User: The target is 2-aminomuconate deaminase from Mycobacteriaceae.

Target sequence: MTISYSSPEVGYLDQTAFKKLGFTQNVWAGDTLYLSGIAPFTGGDPEFVVEGIGSMKEQAAFILDILLKLLEAEGLTYSNLVALTVYVTSSEEFFGVAPLLVEAFGDRAPTQTLVGVSELAHPEQRIEITAIAVRG

Starting minibinder: MRVEIYKEPDSIVTIYIIDVDGYRIIIYVIEDEDGNIKIVILVYKEKPSGSYKLVDKTVIYIPN

Structure prediction before any mutation:
């Protein structure tokens, strides 16, 4: 089984931020792609610029756009997604955001787990999404 | 004003969040192990939608 690592440049975090924080964005294990959780951030060196402050909907839209670009960097699309975990600071606010996921995925939606958490990586962050995709 | 403190491997990061008159200001105060301080100031302006757009960024370095 081959394991490969990349953090594609797609207008997400600075390359130096991945090194500073000690994680890889995209990791292949055979035909399975594991993506690090995507937060509504850009930059990260020296610190994050939070996108969509005040709106979980805008944060989710940013995350979905970055997710698509990360998949496309691997020759994949949303239809290669098999599993999502969605972390939110308010489940109630997320239900107003869920139509964005319906629009993005249509009839080929991956599995989804919604988890309410007390905090995420930044006080202005309301949502984070992690994903698993497969080749083919 | 909201204040959060995070310990990173090589620094302590304090985040101040200040709402003033349709602006949200985020200030990172980053103190490294040698006592050097970096201050990052992000100024966001409220949009008609109620969310915020970044309108200015300033970085200040204060060596020990």
């Amino acid at each position: 089984m081959t394991i490969s690592y990349s953090s594609p440049e797609v207008g997400y975090l600075d390359q130096t931020a991945f090194k500073k924080l000690g994680f890889t964005q995209n990791v292949w294990a055979g035909d399975t792609l594991y993506l690090s959780g995507i937060a509504p951030f850009t930059g990260g060196d020296p610190e994050f610029v939070v996108e969509g402050i005040g709106s979980m909907k805008e944060q989710a839209a940013f995350i979905l756009d970055i997710l698509l670009k990360l998949l496309e960097a691997e020759g994949l699309t949303y239809s290669n997604l098999v599993a999502l975990t969605v972390y939110v600071t308010s489940s109630e606010e997320f239900f107003g955001v869920a139509p964005l996921l319906v629009e993005a995925f249509g009839d080929r939606a991956p599995t989804q787990t919604l988890v309410g958490v007390s905090e995420l990586a930044h006080p202005e962050q309301r949502i984070e999404i992690t994903a698993i995709a497969v080749r083919g | 004003m909201r204040v959060e403190i995070y310990k990173e491997p090589d620094s302590i990061v304090t985040i101040y969040i200040i709402d003033v008159d349709g602006y949200r200001i985020i200030i990172y105060v980053i103190e490294d192990e040698d006592g050097n301080i970096k201050i990052v100031i992000l100024v966001y302006k409220e949009k008609p939608s109620g969310s915020y757009k970044l309108v200015d960024k300033t970085v200040i370095y204060i060596p020990n």

Advisor: Every structure and outcome here is a computed prediction, not a laboratory measurement.

User: Binder Arg24 forms a salt bridge with target Glu124, while binder Tyr28 rests on target Glu47 and hydrogen-bonds to His122 and the Phe48 backbone. What does R24H/Y28I do?

Advisor: It is predicted to be strongly deleterious, so the start remains the working design. No reliable binding arrangement emerges. The shorter side chains probably cannot replace those polar links, though neither edit is tested alone.

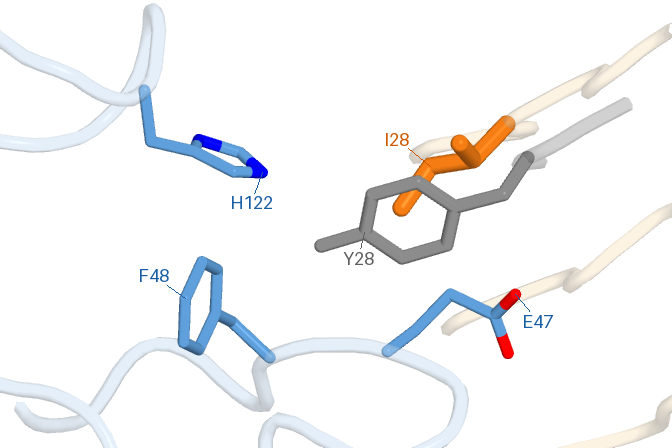
Y28I beside target Glu47, Phe48 and His122, with the old side chain gray, the new one orange and target residues blue. Dashes in these pictures mark polar contacts in a single prediction; the text follows the consensus of the predictions, so the two can differ.

User: Binder Arg2 also pairs with target Glu124. How does R2K fare?

Advisor: It is predicted to be neutral and is not kept. Lysine gives up the salt bridge and leans on target Pro123, perhaps compensating through that contact and its retained charge.

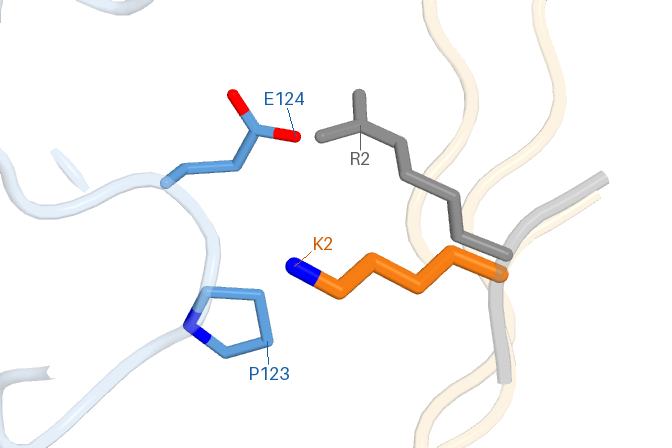
R2K with target Pro123 and Glu124.

User: And V13N/Y52S? Binder Val13 grazes target Glu47, and binder Tyr52 lies against target Ile53, their backbones hydrogen-bonded.

Advisor: This variant is inferior by the score and is dropped. Serine keeps both Ile53 interactions, but asparagine finds no lasting partner, and binder Arg2 and Glu4 lose their target contacts. The binder may shift, though the local contacts do not explain why.

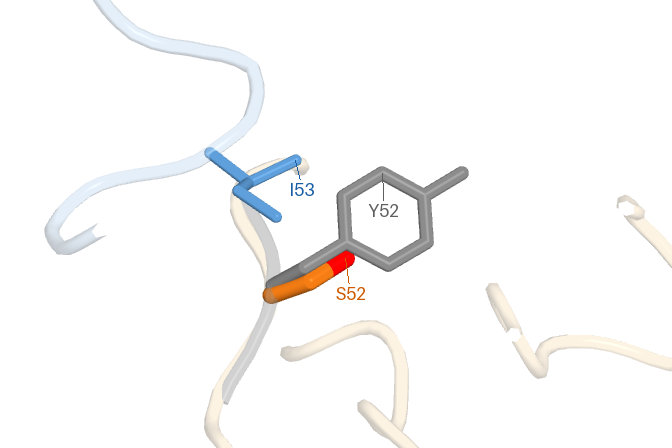
Y52S with target Ile53.

User: Binder Leu42 touches target Val49, and binder Lys47 pairs with target Glu58. What about L42I/K47Y?

Advisor: It is predicted to bind far worse and is set aside. The binder cannot be placed reliably. Losing the charge pair or branching the side chain nearer the backbone could each be responsible.

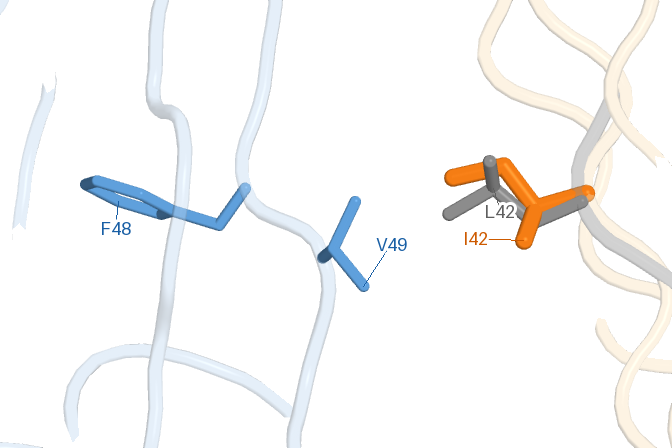
L42I overlaid on the earlier design's pose, with target Phe48 and Val49.

User: Y6F/K47R changes that same lysine, plus binder Tyr6, which rests on target Pro123. What happens?

Advisor: The score is about level, so the working design stands. Phenylalanine still covers the proline and arginine still pairs with target Glu58, suggesting that a ring and a positive charge suffice.

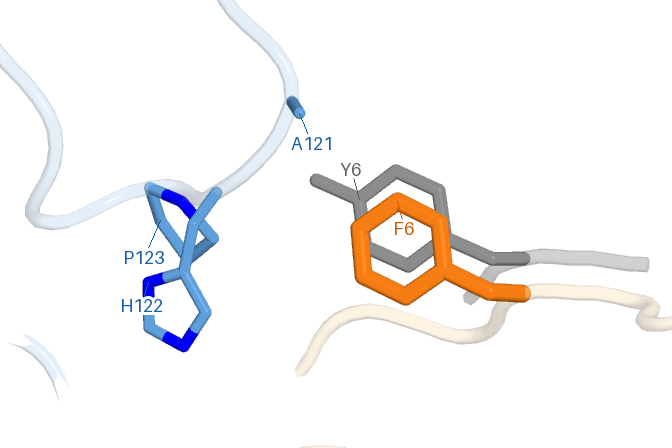
Y6F with target Ala121, His122 and Pro123.

User: Binder Glu4 touches target Pro123 and sits near the negative Glu119, while binder Val13 only brushes target Glu47. How about E4Y/V13I?

Advisor: It is predicted to be beneficial and becomes the working design. Tyrosine keeps the Pro123 contact without the like charge, and isoleucine reaches target Pro46, as does binder Ile30. Binder Lys38 gains a salt bridge to target Glu47. Reduced repulsion and added nonpolar contact may both contribute.

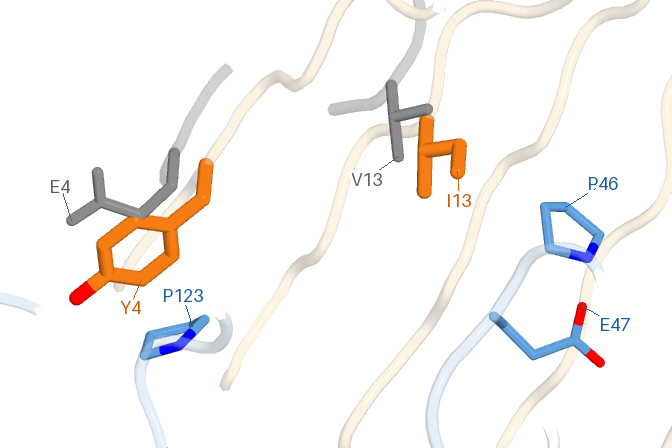
E4Y/V13I with target Pro46, Glu47 and Pro123.

User: Binder Thr14 has no lasting contact with the target. What does T14I do?

Advisor: It is predicted to be neutral and is not adopted. Isoleucine makes none either, probably because this strand position points away from the target.

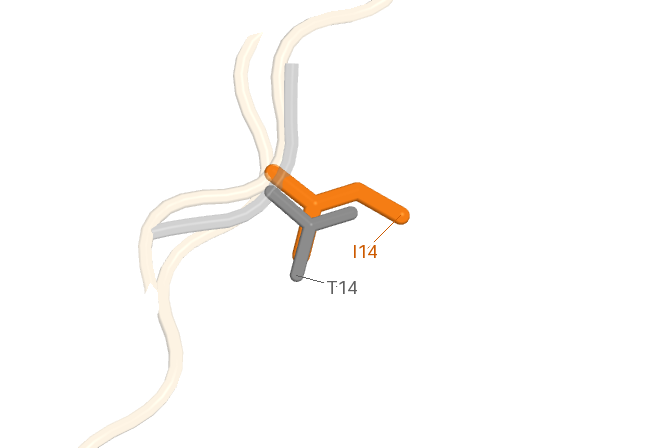
T14I, with no target residue close enough to draw.

User: What about K38N/S49K? Binder Lys38 pairs with target Glu47, and binder Ser49, in a loop, skims target Glu58.

Advisor: Predicted binding is worse, so both edits are discarded. Neither new residue engages the target, and binder Ile13 and Ile30 leave target Pro46. The lost salt bridge is a plausible cause, but is not isolated.

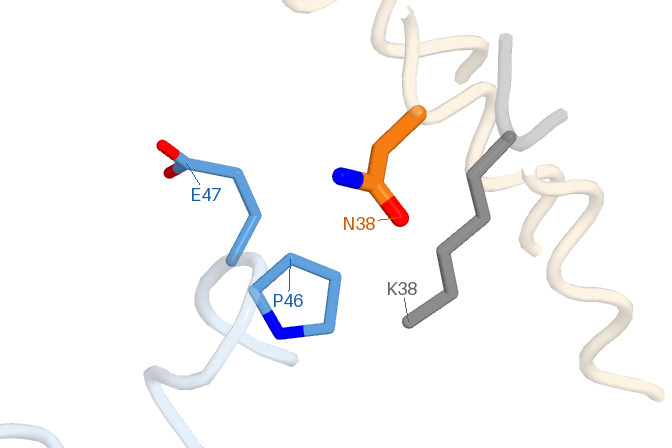
K38N with target Pro46 and Glu47.

User: Binder Ile26 lightly touches target Ile53 and Glu124, and binder Leu42 sits against target Val49. How does I26T/L42Q compare?

Advisor: It is superior by the score and becomes the working design. Threonine has no steady partner, while glutamine keeps the Val49 contact and hydrogen-bonds to the target backbone at Glu47 and Phe48. Its amide likely satisfies exposed loop backbone groups, which leucine cannot do, although the edits are not separated.

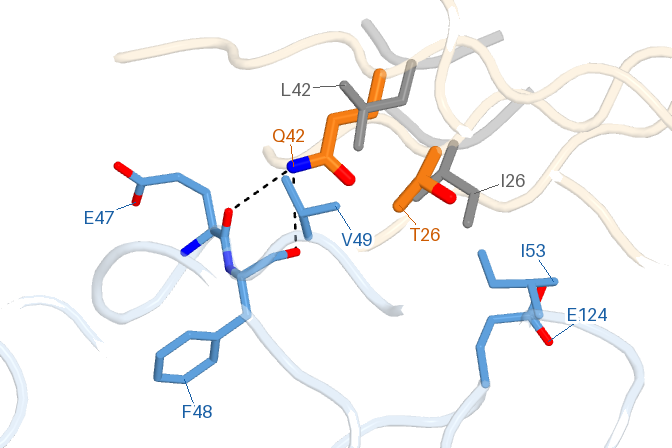
I26T/L42Q with target Glu47, Phe48, Val49, Ile53 and Glu124.

User: Binder Ile17 lies on target Pro123 and Glu124, and binder Lys47 pairs with target Glu58. What follows from I17H/K47R?

Advisor: The variant is far inferior by the score and is dropped. Arginine preserves the salt bridge, but histidine meets target His122 and Pro123, and binder Tyr28 loses packing against target Pro46 and His122. Since K47R appears in an earlier neutral variant, the more polar ring at position 17 is the likelier cause.

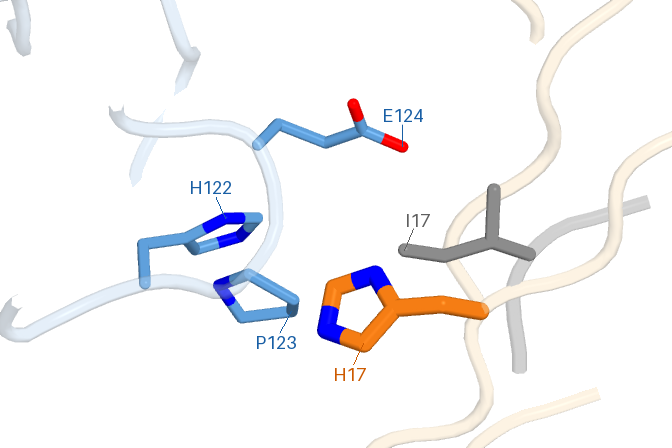
I17H with target His122, Pro123 and Glu124.

User: Y44S/K47R repeats that lysine edit. Binder Tyr44 covers target Val49 and Ile53 and hydrogen-bonds to the Val50 backbone. What is the outcome?

Advisor: It is predicted to be strongly deleterious and is not kept. Arginine again pairs with target Glu58, but serine scarcely reaches Ile53, and binder Gln42 loses its bond to target Glu47. Serine seems too short to replace either tyrosine's ring or its distant hydroxyl.

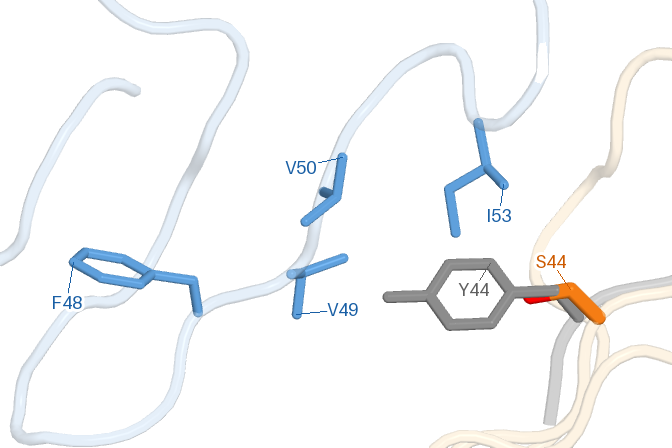
Y44S with target Phe48, Val49, Val50 and Ile53.

User: What about R2Q, at the binder arginine paired with target Glu124?

Advisor: It is predicted to bind far worse, so Arg2 stays. Glutamine holds no target contact, and binder Tyr28 and Gln42 lose some of theirs. With lysine tolerated in the starting design, positive charge may matter more here than the particular salt bridge.

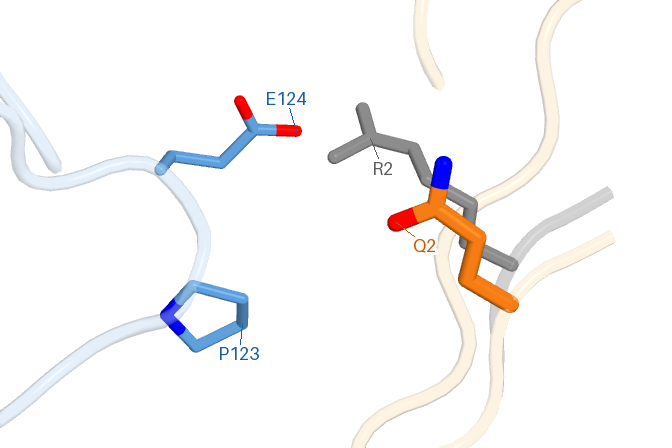
R2Q with target Pro123 and Glu124.

User: Binder Gln42 and Leu54 both touch target Val49, and the glutamine also bonds to the target backbone. How does Q42L/L54V do?

Advisor: It is inferior by the score, leaving the working design unchanged. Both replacements still touch Val49, but glutamine's hydrogen bonds vanish. That loss probably outweighs a new salt bridge from binder Lys57 to target Glu47, though L54V may contribute.

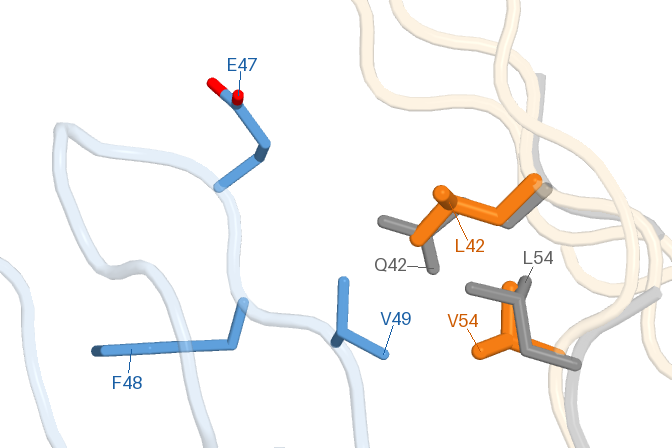
Q42L/L54V with target Glu47, Phe48 and Val49.

User: Binder Ser11 has no steady partner on the target. What does S11R do?

Advisor: It is predicted to bind better and joins the working design. Arginine pairs with target Asp45 and lies against Pro46, while binder Asp10 gains a salt bridge to target Lys20. These gains apparently outweigh placing arginine near that positive lysine.

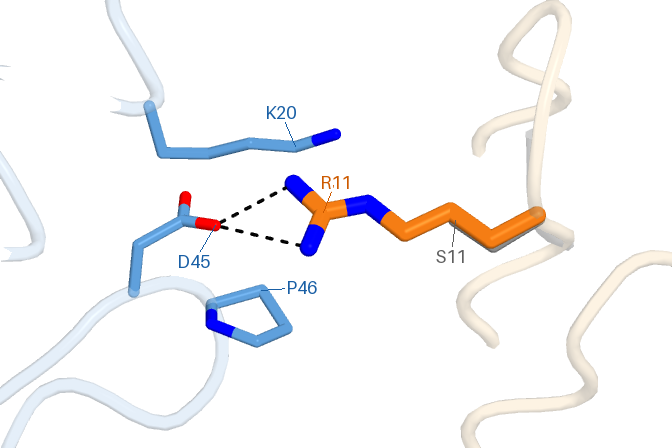
S11R with target Lys20, Asp45 and Pro46.

User: And P63K, at a binder loop proline that does not engage the target?

Advisor: The edit is predicted to be neutral and is left out. Lysine also finds no partner, presumably being too far from the interface.

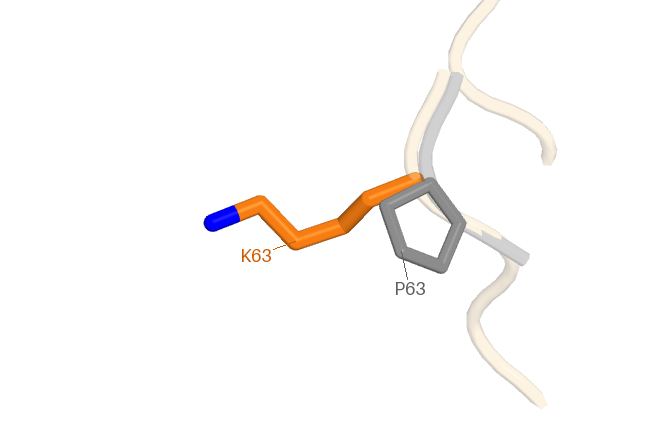
P63K, with no target residue near enough to show.

User: Binder Lys7 has no lasting target contact, while binder Arg11 meets target Asp45 and Pro46. What about K7E/R11T?

Advisor: It is predicted to be deleterious and is not carried forward. Neither replacement engages the target, and binder Asp10 loses target Lys20. Removing arginine's contacts probably explains this, though extra negative charge may also be unwelcome near an acidic site.

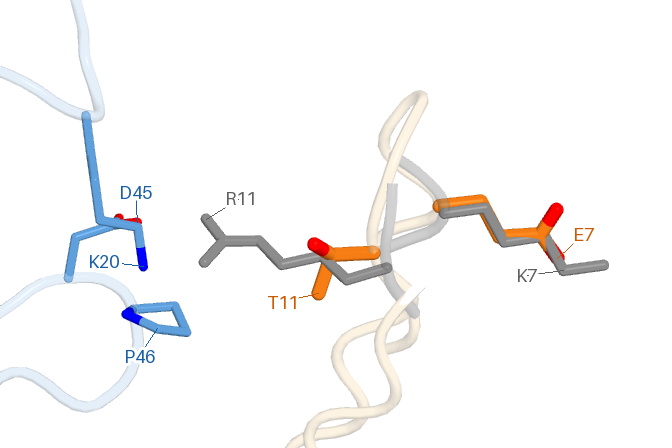
K7E/R11T with target Lys20, Asp45 and Pro46.

User: Which design ranks highest overall, and what does this target want?

Advisor: The design carrying E4Y/S11R/V13I/I26T/L42Q is far superior to the start by the score, and its interface is predicted with confidence.

Its sequence: MRVYIYKEPDRIITIYIIDVDGYRITIYVIEDEDGNIKIVIQVYKEKPSGSYKLVDKTVIYIPN

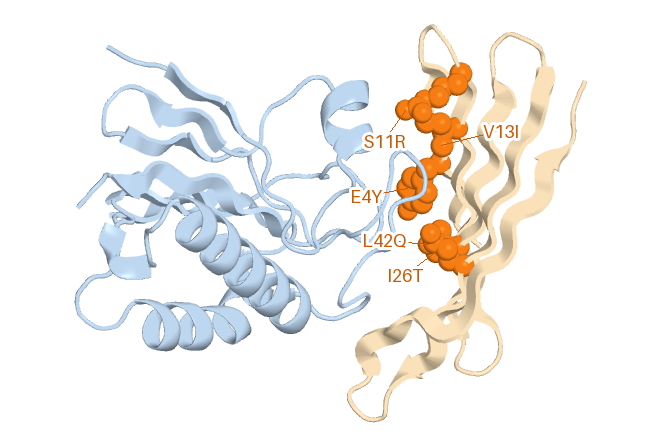
The final complex, with the target pale blue, the binder pale orange and side chains that differ from the start as orange spheres.

The predictions favor positive side chains facing the target's acids: binder Arg2 and Arg24 at Glu124, Arg11 at Asp45, Lys38 at Glu47, and lysine or arginine at position 47 opposite Glu58.

They also favor nonpolar cover for the target's loop prolines, with binder Tyr4 and Ile17 on Pro123, and binder Ile13 and Ile30 on Pro46. The target backbone from Glu47 to Val50 suits long side chains that both pack and hydrogen-bond, namely binder Tyr28, Gln42 and Tyr44.

They disfavor neutralizing the positive positions, removing those hydrogen-bonding groups, or placing an acid at binder position 4 or histidine at 17. Most of these preferences are inferred from paired edits, and only those at positions 2 and 11 rest on single changes.